The target is a PadR family transcriptional regulator from Halobacteriales, possibly a single domain of it.

Target sequence: MLEFTSFQRDLLFVIAGSERASGQEVKAELEDSTGESILPGQLYPNLDELHEAGLLRKSNRDGRTNDYALTECGREVLAELCRWQCAHAQTEEFSDVQVPEY

Starting binder sequence: QFPISAEEFRELNFGKNADEDLIAEILSGMSLEEIASITAVADYESGSPDIDAAEDYLEYNFNLLNEKGIKKVSDEDKEKYRKVIEDFYDNQ

Folding the sequences together gives this model.
Amino acid sequence: MLEFTSFQRDLLFVIAGSERASGQEVKAELEDSTGESILPGQLYPNLDELHEAGLLRKSNRDGRTNDYALTECGREVLAELCRWQCAHAQTEEFSDVQVPEY
Amino acid sequence: QFPISAEEFRELNFGKNADEDLIAEILSGMSLEEIASITAVADYESGSPDIDAAEDYLEYNFNLLNEKGIKKVSDEDKEKYRKVIEDFYDNQ
């Protein structure tokens, strides 16, 4: 089973929420969400690893900028992770968490 | 023209565990224009060119030089040399 760092998991979630994103769009969303700066040496090698693992599709937007999207395999991995997290979060400690209604 | 090849620069600068002291030492011997040029070449020759990545690496390197007090890189310099990268890609 391929193991992923927490940063790689965050990349998968951000890209899933955007359907398709450039590296700078992913960076901006992660920085907004975490409040931490994202360095290019952290960002781009990890995007490439996820692409090489078959979890991201990499395409060229305009001959000079790459966009990333989840492959079907990437969506399945992310869904499995979500199920695993939900299964382990079903404890009395989290039973009081309320989801806001719209 | 560069103290290291574009391939060596890519390995040094684009890696996950970048050695900031070594990067700064190598960059200290280069003009800002040379730094922008090697950044563009390193990205273009990577086999998966991405001008946004090249511009992000350039800004990172310029910020590193400022932080270590090695070179004074103004916001105007950053914009000027981002355009050098853009011009490089326009001519490919």
């Amino acid at each position: 089973m391929l193991e992923f760092t927490s940063f790689q998991r965050d990349l998968l979630f951000v890209i899933a929420g955007s359907e398709r994103a450039s590296g700078q769009e992913v960076k901006a969303e992660l920085e907004d969400s975490t409040g931490e700066s994202i360095l290019p040496g952290q960002l781009y090698p990890n995007l490439d690893e996820l692409h090489e693992a078959g979890l991201l599709r990499k395409s060229n937007r305009d001959g000079r900028t790459n966009d990333y999207a989840l492959t079907e395999c990437g969506r399945e991995v992310l869904a499995e992770l979500c199920r695993w997290q939900c299964a382990h979060a079903q404890t009395e400690e989290f039973s009081d968490v309320q989801v806001p209604e719209y | 023209q560069f103290p290291i090849s574009a391939e060596e620069f890519r390995e040094l600068n684009f890696g996950k565990n970048a050695d900031e002291d070594l990067i700064a030492e190598i960059l200290s011997g280069m003009s800002l224009e040379e730094i922008a040029s090697i950044t563009a070449v390193a990205d273009y020759e990577s086999g998966s060119p991405d001008i946004d990545a090249a511009e992000d690496y350039l800004e990172y390197n310029f910020n590193l030089l400022n932080e270590k007090g090695i070179k004074k890189v103004s916001d105007e310099d950053k914009e000027k040399y981002r355009k050098v990268i853009e011009d490089f890609y326009d001519n490919q």

All complex structures here are predicted, and every effect on binding is computed from them rather than measured.

Design 1 changes the starting binder's Lys16 to Arg, Pro49 to Gly, Asp50 to Asn and Tyr60 to Val. Predicted affinity falls. Binder Lys16 rests against target Pro45, hydrogen-bonds to target Asn46 and forms a salt bridge with target Glu49, whereas arginine keeps only the salt bridge. The binder's Tyr60 covers target Leu39 and Pro40, but the smaller valine reaches only the proline. Either loss could contribute, and the starting binder remains the parent.

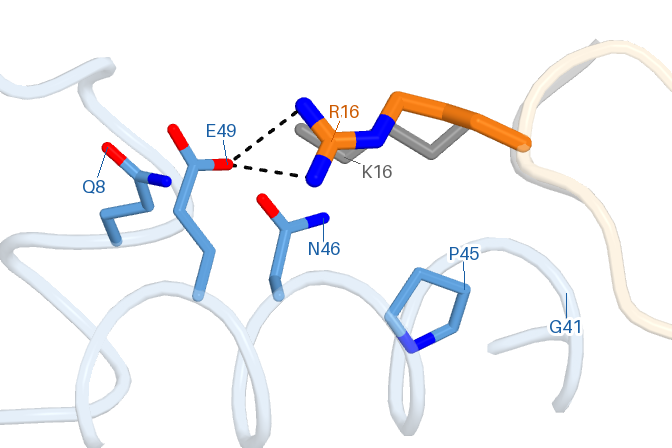
Binder Lys16 to Arg, with the old side chain gray, the new one orange and target residues, including Pro45, Asn46 and Glu49, blue. Here and below, any dashes link polar atoms that lie close in one sampled model; the text counts only contacts that most of the models share.

Design 2 carries binder substitutions Asp50 to Ser, Asp52 to Glu, Tyr60 to Thr and Glu86 to Arg. It scores far below the parent. The new glutamate adds a hydrogen bond to target Ser22, but serine only grazes target Asn66, threonine gives up target Leu39, and position 86 loses its faint contact with target Arg64. These losses plausibly outweigh the added bond.

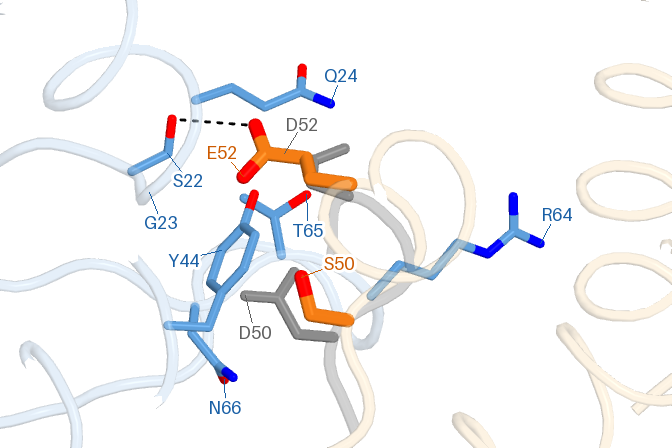
Binder Asp52 to Glu and Asp50 to Ser, with target Ser22, Gln24, Arg64 and Asn66.

Design 3 takes binder Gly15 to Thr, Pro49 to Tyr and Ile51 to Thr. Predicted affinity is essentially unchanged, and the parent stays. Binder Thr51 preserves isoleucine's contacts with target Arg64, including a bond between their backbones, and adds a hydrogen bond to that residue's main chain. The backbones of binder Tyr49 and Ser48 gain bonds to target Asn60 and Asn66, respectively, while the serine's side chain loses its bonds to target Lys58 and Asn66. Gains and losses may cancel.

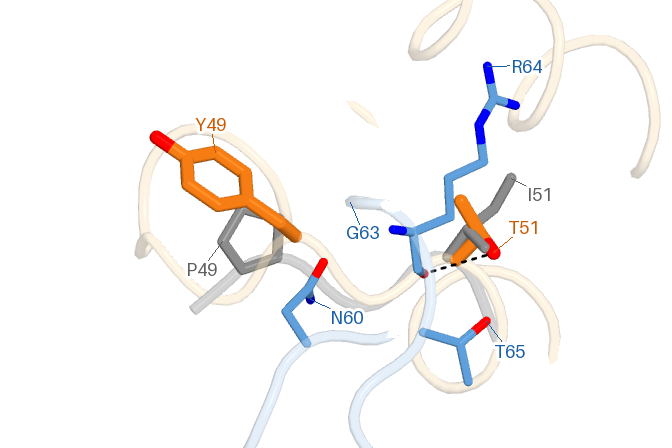
Binder Pro49 to Tyr and Ile51 to Thr, with target Asn60, Gly63 and Arg64.

In design 4, the binder substitutions are Lys16 to Arg, Asp50 to Met, Ala53 to Ile and Asp56 to Met. The set is predicted to weaken binding greatly. The binder cannot be placed reliably, so its new contacts are unknown. In the parent, Asp56 hydrogen-bonds to target Gln24 and Tyr44, a role that methionine fills poorly, though the other changes may share the blame.

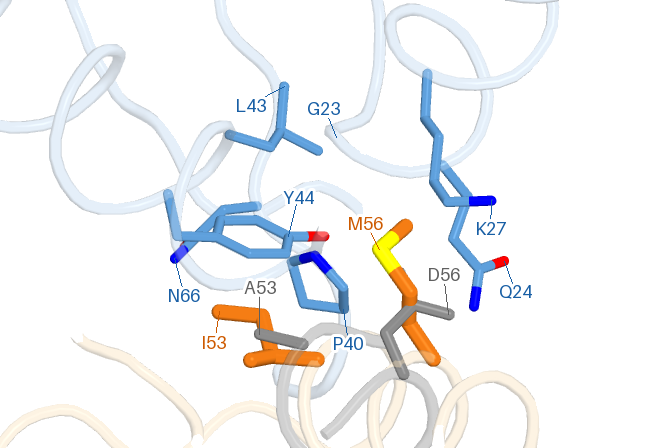
Binder Asp56 to Met and Ala53 to Ile, with target Gln24, Lys27, Pro40 and Tyr44.

Design 5 changes binder Phe14 to Tyr, Asp50 to Ala and Asp52 to Leu. Predicted affinity decreases sharply, and again no dependable arrangement of the complex emerges. The parent's Asp50 and Asp52 lie against target Asn66 and Gln24, respectively, and nonpolar replacements may suit these polar amides poorly.

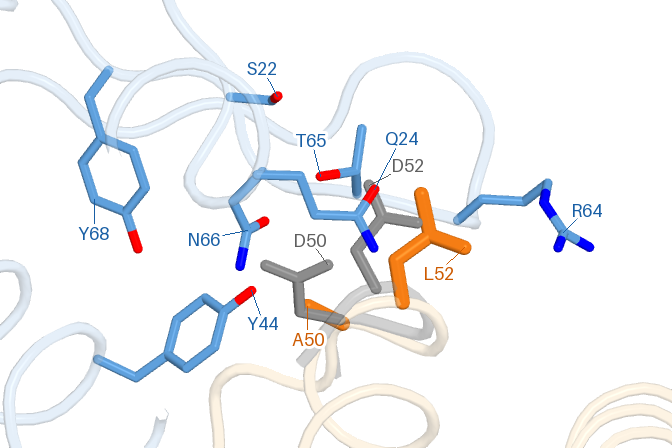
Binder Asp52 to Leu and Asp50 to Ala, with target Ser22, Gln24 and Asn66.

Design 6 combines Pro49 to Ala, Asp50 to Glu and Glu86 to Asp in the binder. It scores below the parent. The longer acid at position 50 hydrogen-bonds to target Asn66 and Tyr68, and binder Glu55 gains a bond to target Gln24. However, binder Ser48 loses its bonds to target Lys58 and Asn66. Removing proline may also loosen this loop, so the new bonds could come at a price.

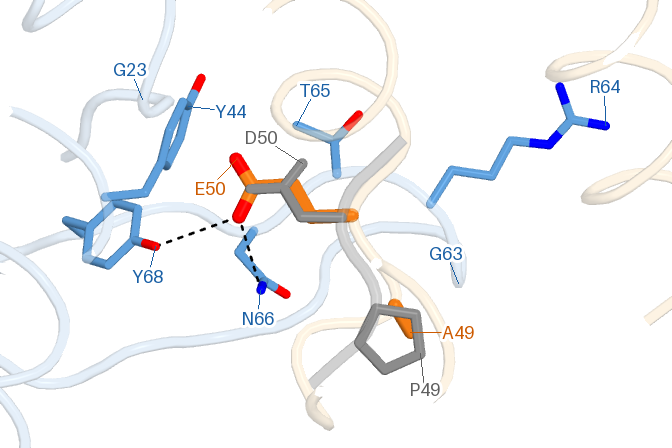
Binder Asp50 to Glu and Pro49 to Ala, with target Arg64, Asn66 and Tyr68.

Design 7 takes binder Lys16 to Gln, Asp50 to Ser, Ile51 to Thr and Tyr60 to Met. This is predicted to diminish binding. Neutral glutamine stays against target Pro45 but loses lysine's links to target Asn46 and Glu49, and methionine reaches target Pro40 without covering Leu39 beside it. Binder Thr51 again adds a bond to the backbone of target Arg64, apparently too little to compensate.

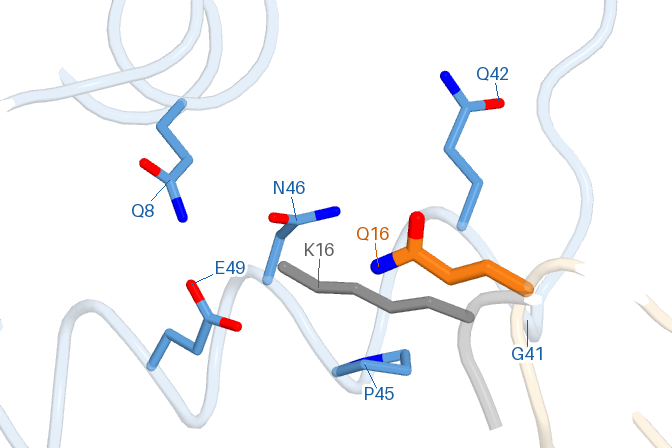
Binder Lys16 to Gln, with target Pro45, Asn46 and Glu49.

Design 8 changes binder Phe14 to Tyr, Asp50 to Trp and Tyr60 to Ser. Predicted affinity falls. Despite its bulk, tryptophan only brushes target Asn66, and binder Asp52 no longer nestles against target Gln24. Serine, like the earlier replacements at position 60, misses target Leu39, which suggests that a broad ring is needed to span that hydrophobic patch.

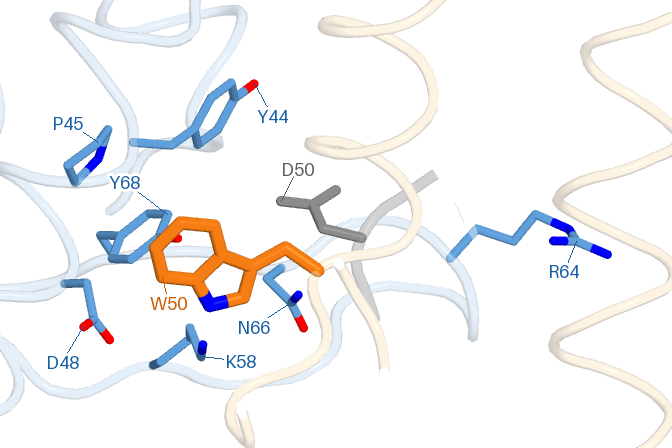
Binder Asp50 to Trp, with target Tyr44, Lys58, Asn66 and Tyr68.

Design 9 carries binder substitutions Gly15 to Glu, Ala53 to Arg, Glu55 to Leu and Asn91 to Gln. Predicted affinity rises, and this becomes the parent. Arginine lies against target Tyr44 as alanine did, though it brings a like charge near target Lys58. The other new side chains make little or no target contact. Elsewhere, the backbone of binder Ser48 gains a bond to target Asn66 and binder Tyr57 gains one to the backbone of target Gly41, while binder Asp52 loses its backbone bond to target Gln24. The benefit may be indirect, and no single substitution can be credited.

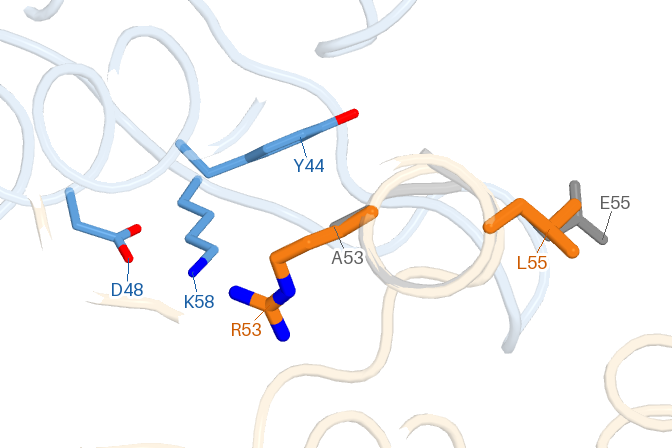
Binder Ala53 to Arg and Glu55 to Leu, with target Tyr44, Asp48 and Lys58.

Design 10 changes the new parent's Ser48 to Leu, Ile51 to Leu and Tyr89 to Ile. It is predicted to weaken binding. Binder Leu48 touches target Lys58 and Asn66 but makes none of serine's hydrogen bonds, while positions 51 and 89 meet target Arg64 much as before. The missing hydroxyl is a plausible cause, even though binder Pro49 and Asp52 pick up hydrogen bonds to the target.

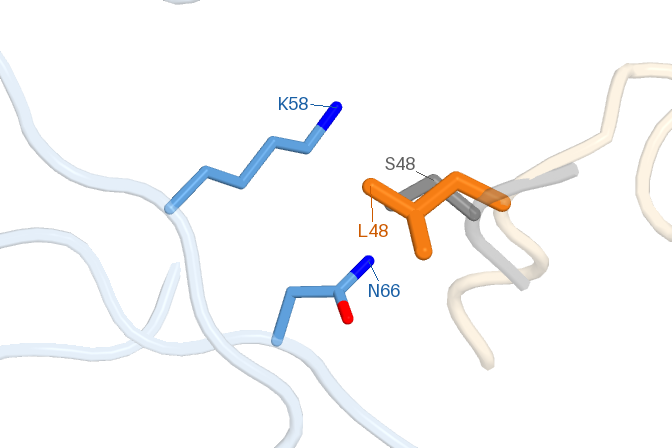
Binder Ser48 to Leu, with target Lys58 and Asn66.

Design 11 takes binder Glu15 to Asp, Arg53 to Gln and Tyr57 to Lys. It scores far below the parent. Binder Tyr57 lies over target Pro40 and Gly41 and hydrogen-bonds to their backbone, whereas lysine retains only a nonpolar contact with the proline. Binder Lys16 also loses its hold on target Pro45, Asn46 and Glu49, suggesting a wider disengagement from this target helix.

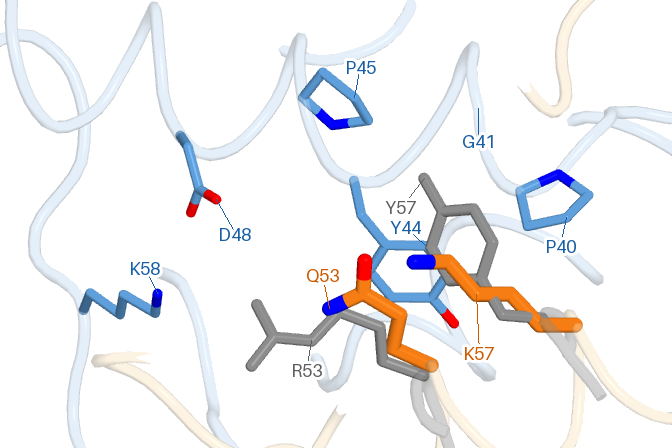
Binder Tyr57 to Lys and Arg53 to Gln, with target Pro40, Gly41 and Tyr44.

In design 12, the binder substitutions are Ser48 to Asn, Arg53 to Met and Tyr89 to Leu. Predicted affinity decreases steeply. Methionine keeps the contact with target Tyr44, while leucine loses a faint one with target Arg64. Asparagine, although polar, does not reproduce serine's bonds to target Lys58 and Asn66, so size and geometry probably matter at position 48 as well as polarity.

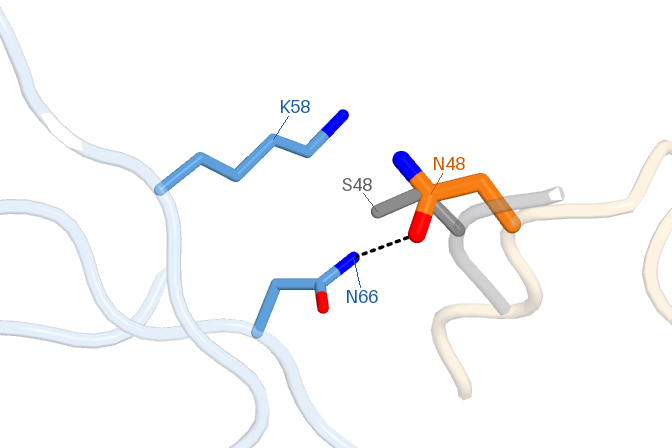
Binder Ser48 to Asn, with target Lys58 and Asn66.

Design 13 changes binder Asn13 to Ala, Thr39 to Ile and Glu86 to Asp. The set is predicted to strengthen binding and is carried forward as the parent. Binder Asp86 forms a salt bridge with target Arg64, which glutamate only skimmed. Positions 13 and 39 have no lasting target contact, and binder Tyr57 loses its contacts with target Gly41. The salt bridge is the most visible explanation, but it is not tested alone, and the same substitution appears in the lower-scoring design 6.

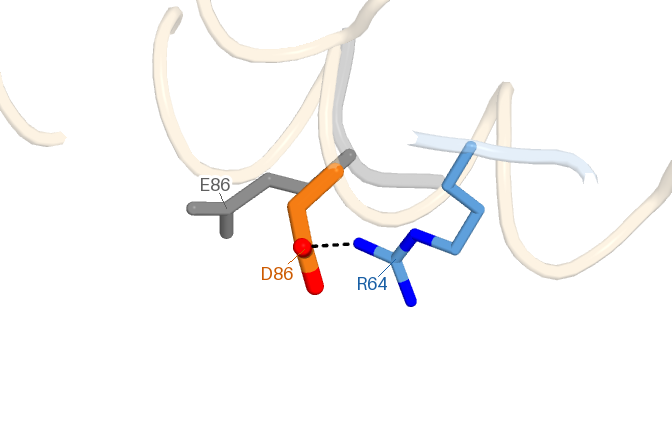
Binder Glu86 to Asp, with target Arg64.

Design 14 combines Phe14 to Leu, Lys16 to Ala and Tyr89 to Glu in the binder. Predicted affinity falls sharply. Alanine makes a backbone bond to target Gly41 but gives up lysine's contacts with target Pro45, Asn46 and Glu49. The other two positions are peripheral before and after, which points to the loss of the long, positive side chain as the likely cause.

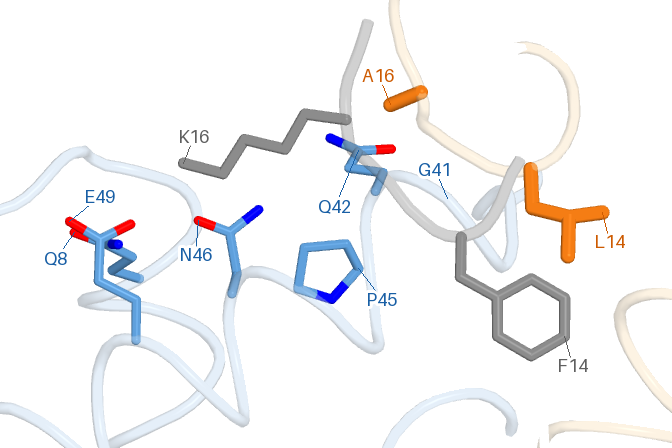
Binder Lys16 to Ala and Phe14 to Leu, with target Gly41, Pro45, Asn46 and Glu49.

Design 15 takes binder Pro49 to Lys, Asp56 to Pro and Tyr89 to Arg. It is predicted to diminish binding greatly, and the modelled complex is too uncertain to read contacts from. In the current parent, Asp56 forms a salt bridge with target Lys27 and a hydrogen bond with target Tyr44. A proline side chain can make neither and may also distort the binder's fourth helix.

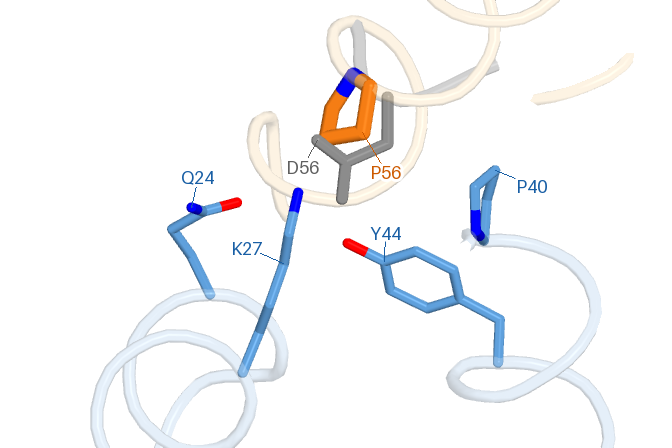
Binder Asp56 to Pro, overlaid on the parent's pose, with target Gln24, Lys27, Pro40 and Tyr44.

Design 16 changes binder Glu15 to Met, Ser48 to Arg, Asp52 to Glu and Asp56 to Glu. It scores below the parent. Binder Glu52 adds hydrogen bonds to target Ser22 and the backbone of target Gln24. Binder Glu56 keeps the salt bridge but trades the bond to target Tyr44 for one to target Gln24. Arginine loses serine's side-chain bonds and puts a positive charge beside target Lys58, which may outweigh the added contacts.

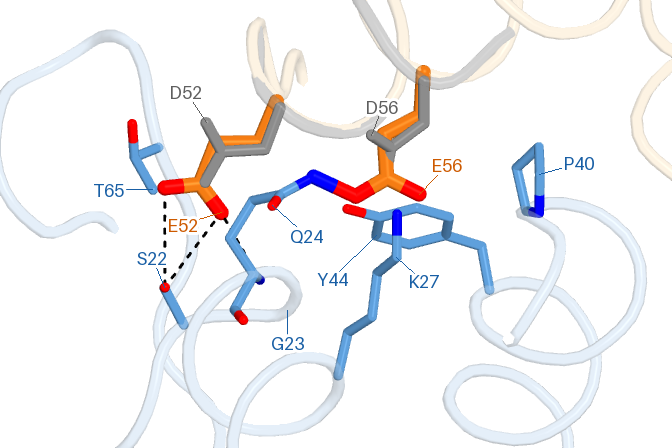
Binder Asp56 to Glu and Asp52 to Glu, with target Ser22, Gln24, Lys27 and Tyr44.

The best binder overall is design 13, which scores far above the start and has a confidently predicted interface. It carries Asn13 to Ala, Gly15 to Glu, Thr39 to Ile, Ala53 to Arg, Glu55 to Leu, Glu86 to Asp and Asn91 to Gln.

Final binder sequence: QFPISAEEFRELAFEKNADEDLIAEILSGMSLEEIASIIAVADYESGSPDIDRALDYLEYNFNLLNEKGIKKVSDEDKEKYRKVIDDFYDQQ

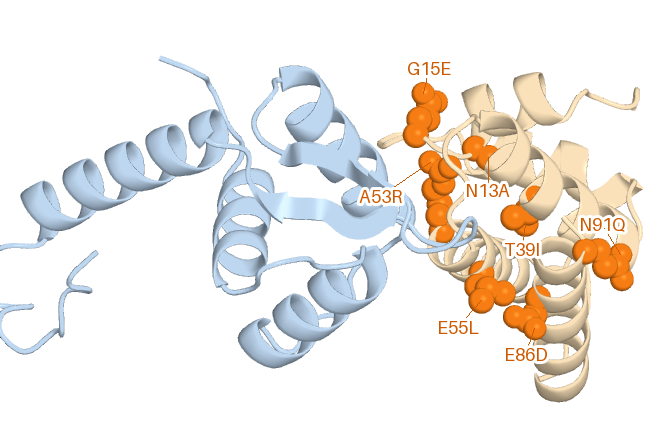
The whole final complex, with the target pale blue, the binder pale orange and side chains that differ from the start as orange spheres.

Because substitutions always come in groups, the preferences at single positions are inferences. Along the target's helix, the predictions favor lysine at binder position 16, reaching target Pro45, Asn46 and Glu49, and tyrosines at binder positions 57 and 60, together covering target Leu39 and Pro40. Nearby, they favor aspartate at binder position 56, facing target Lys27 and Tyr44, and at 52, facing target Gln24.

At the target's strands, the predictions favor a small hydroxyl at binder position 48, bonded to target Lys58 and Asn66, with aspartate at position 50. Target Arg64 is best met by the backbone of binder position 51, where isoleucine or threonine appears acceptable, and by aspartates at binder positions 86 and 90. The predictions disfavor replacing the binder's Lys16 or those two tyrosines, enlarging its Ser48, or exchanging its acids at 50, 52 and 56 for nonpolar residues. Even lengthening those acids to glutamate, despite new hydrogen bonds, occurs only in designs with lower predicted affinity.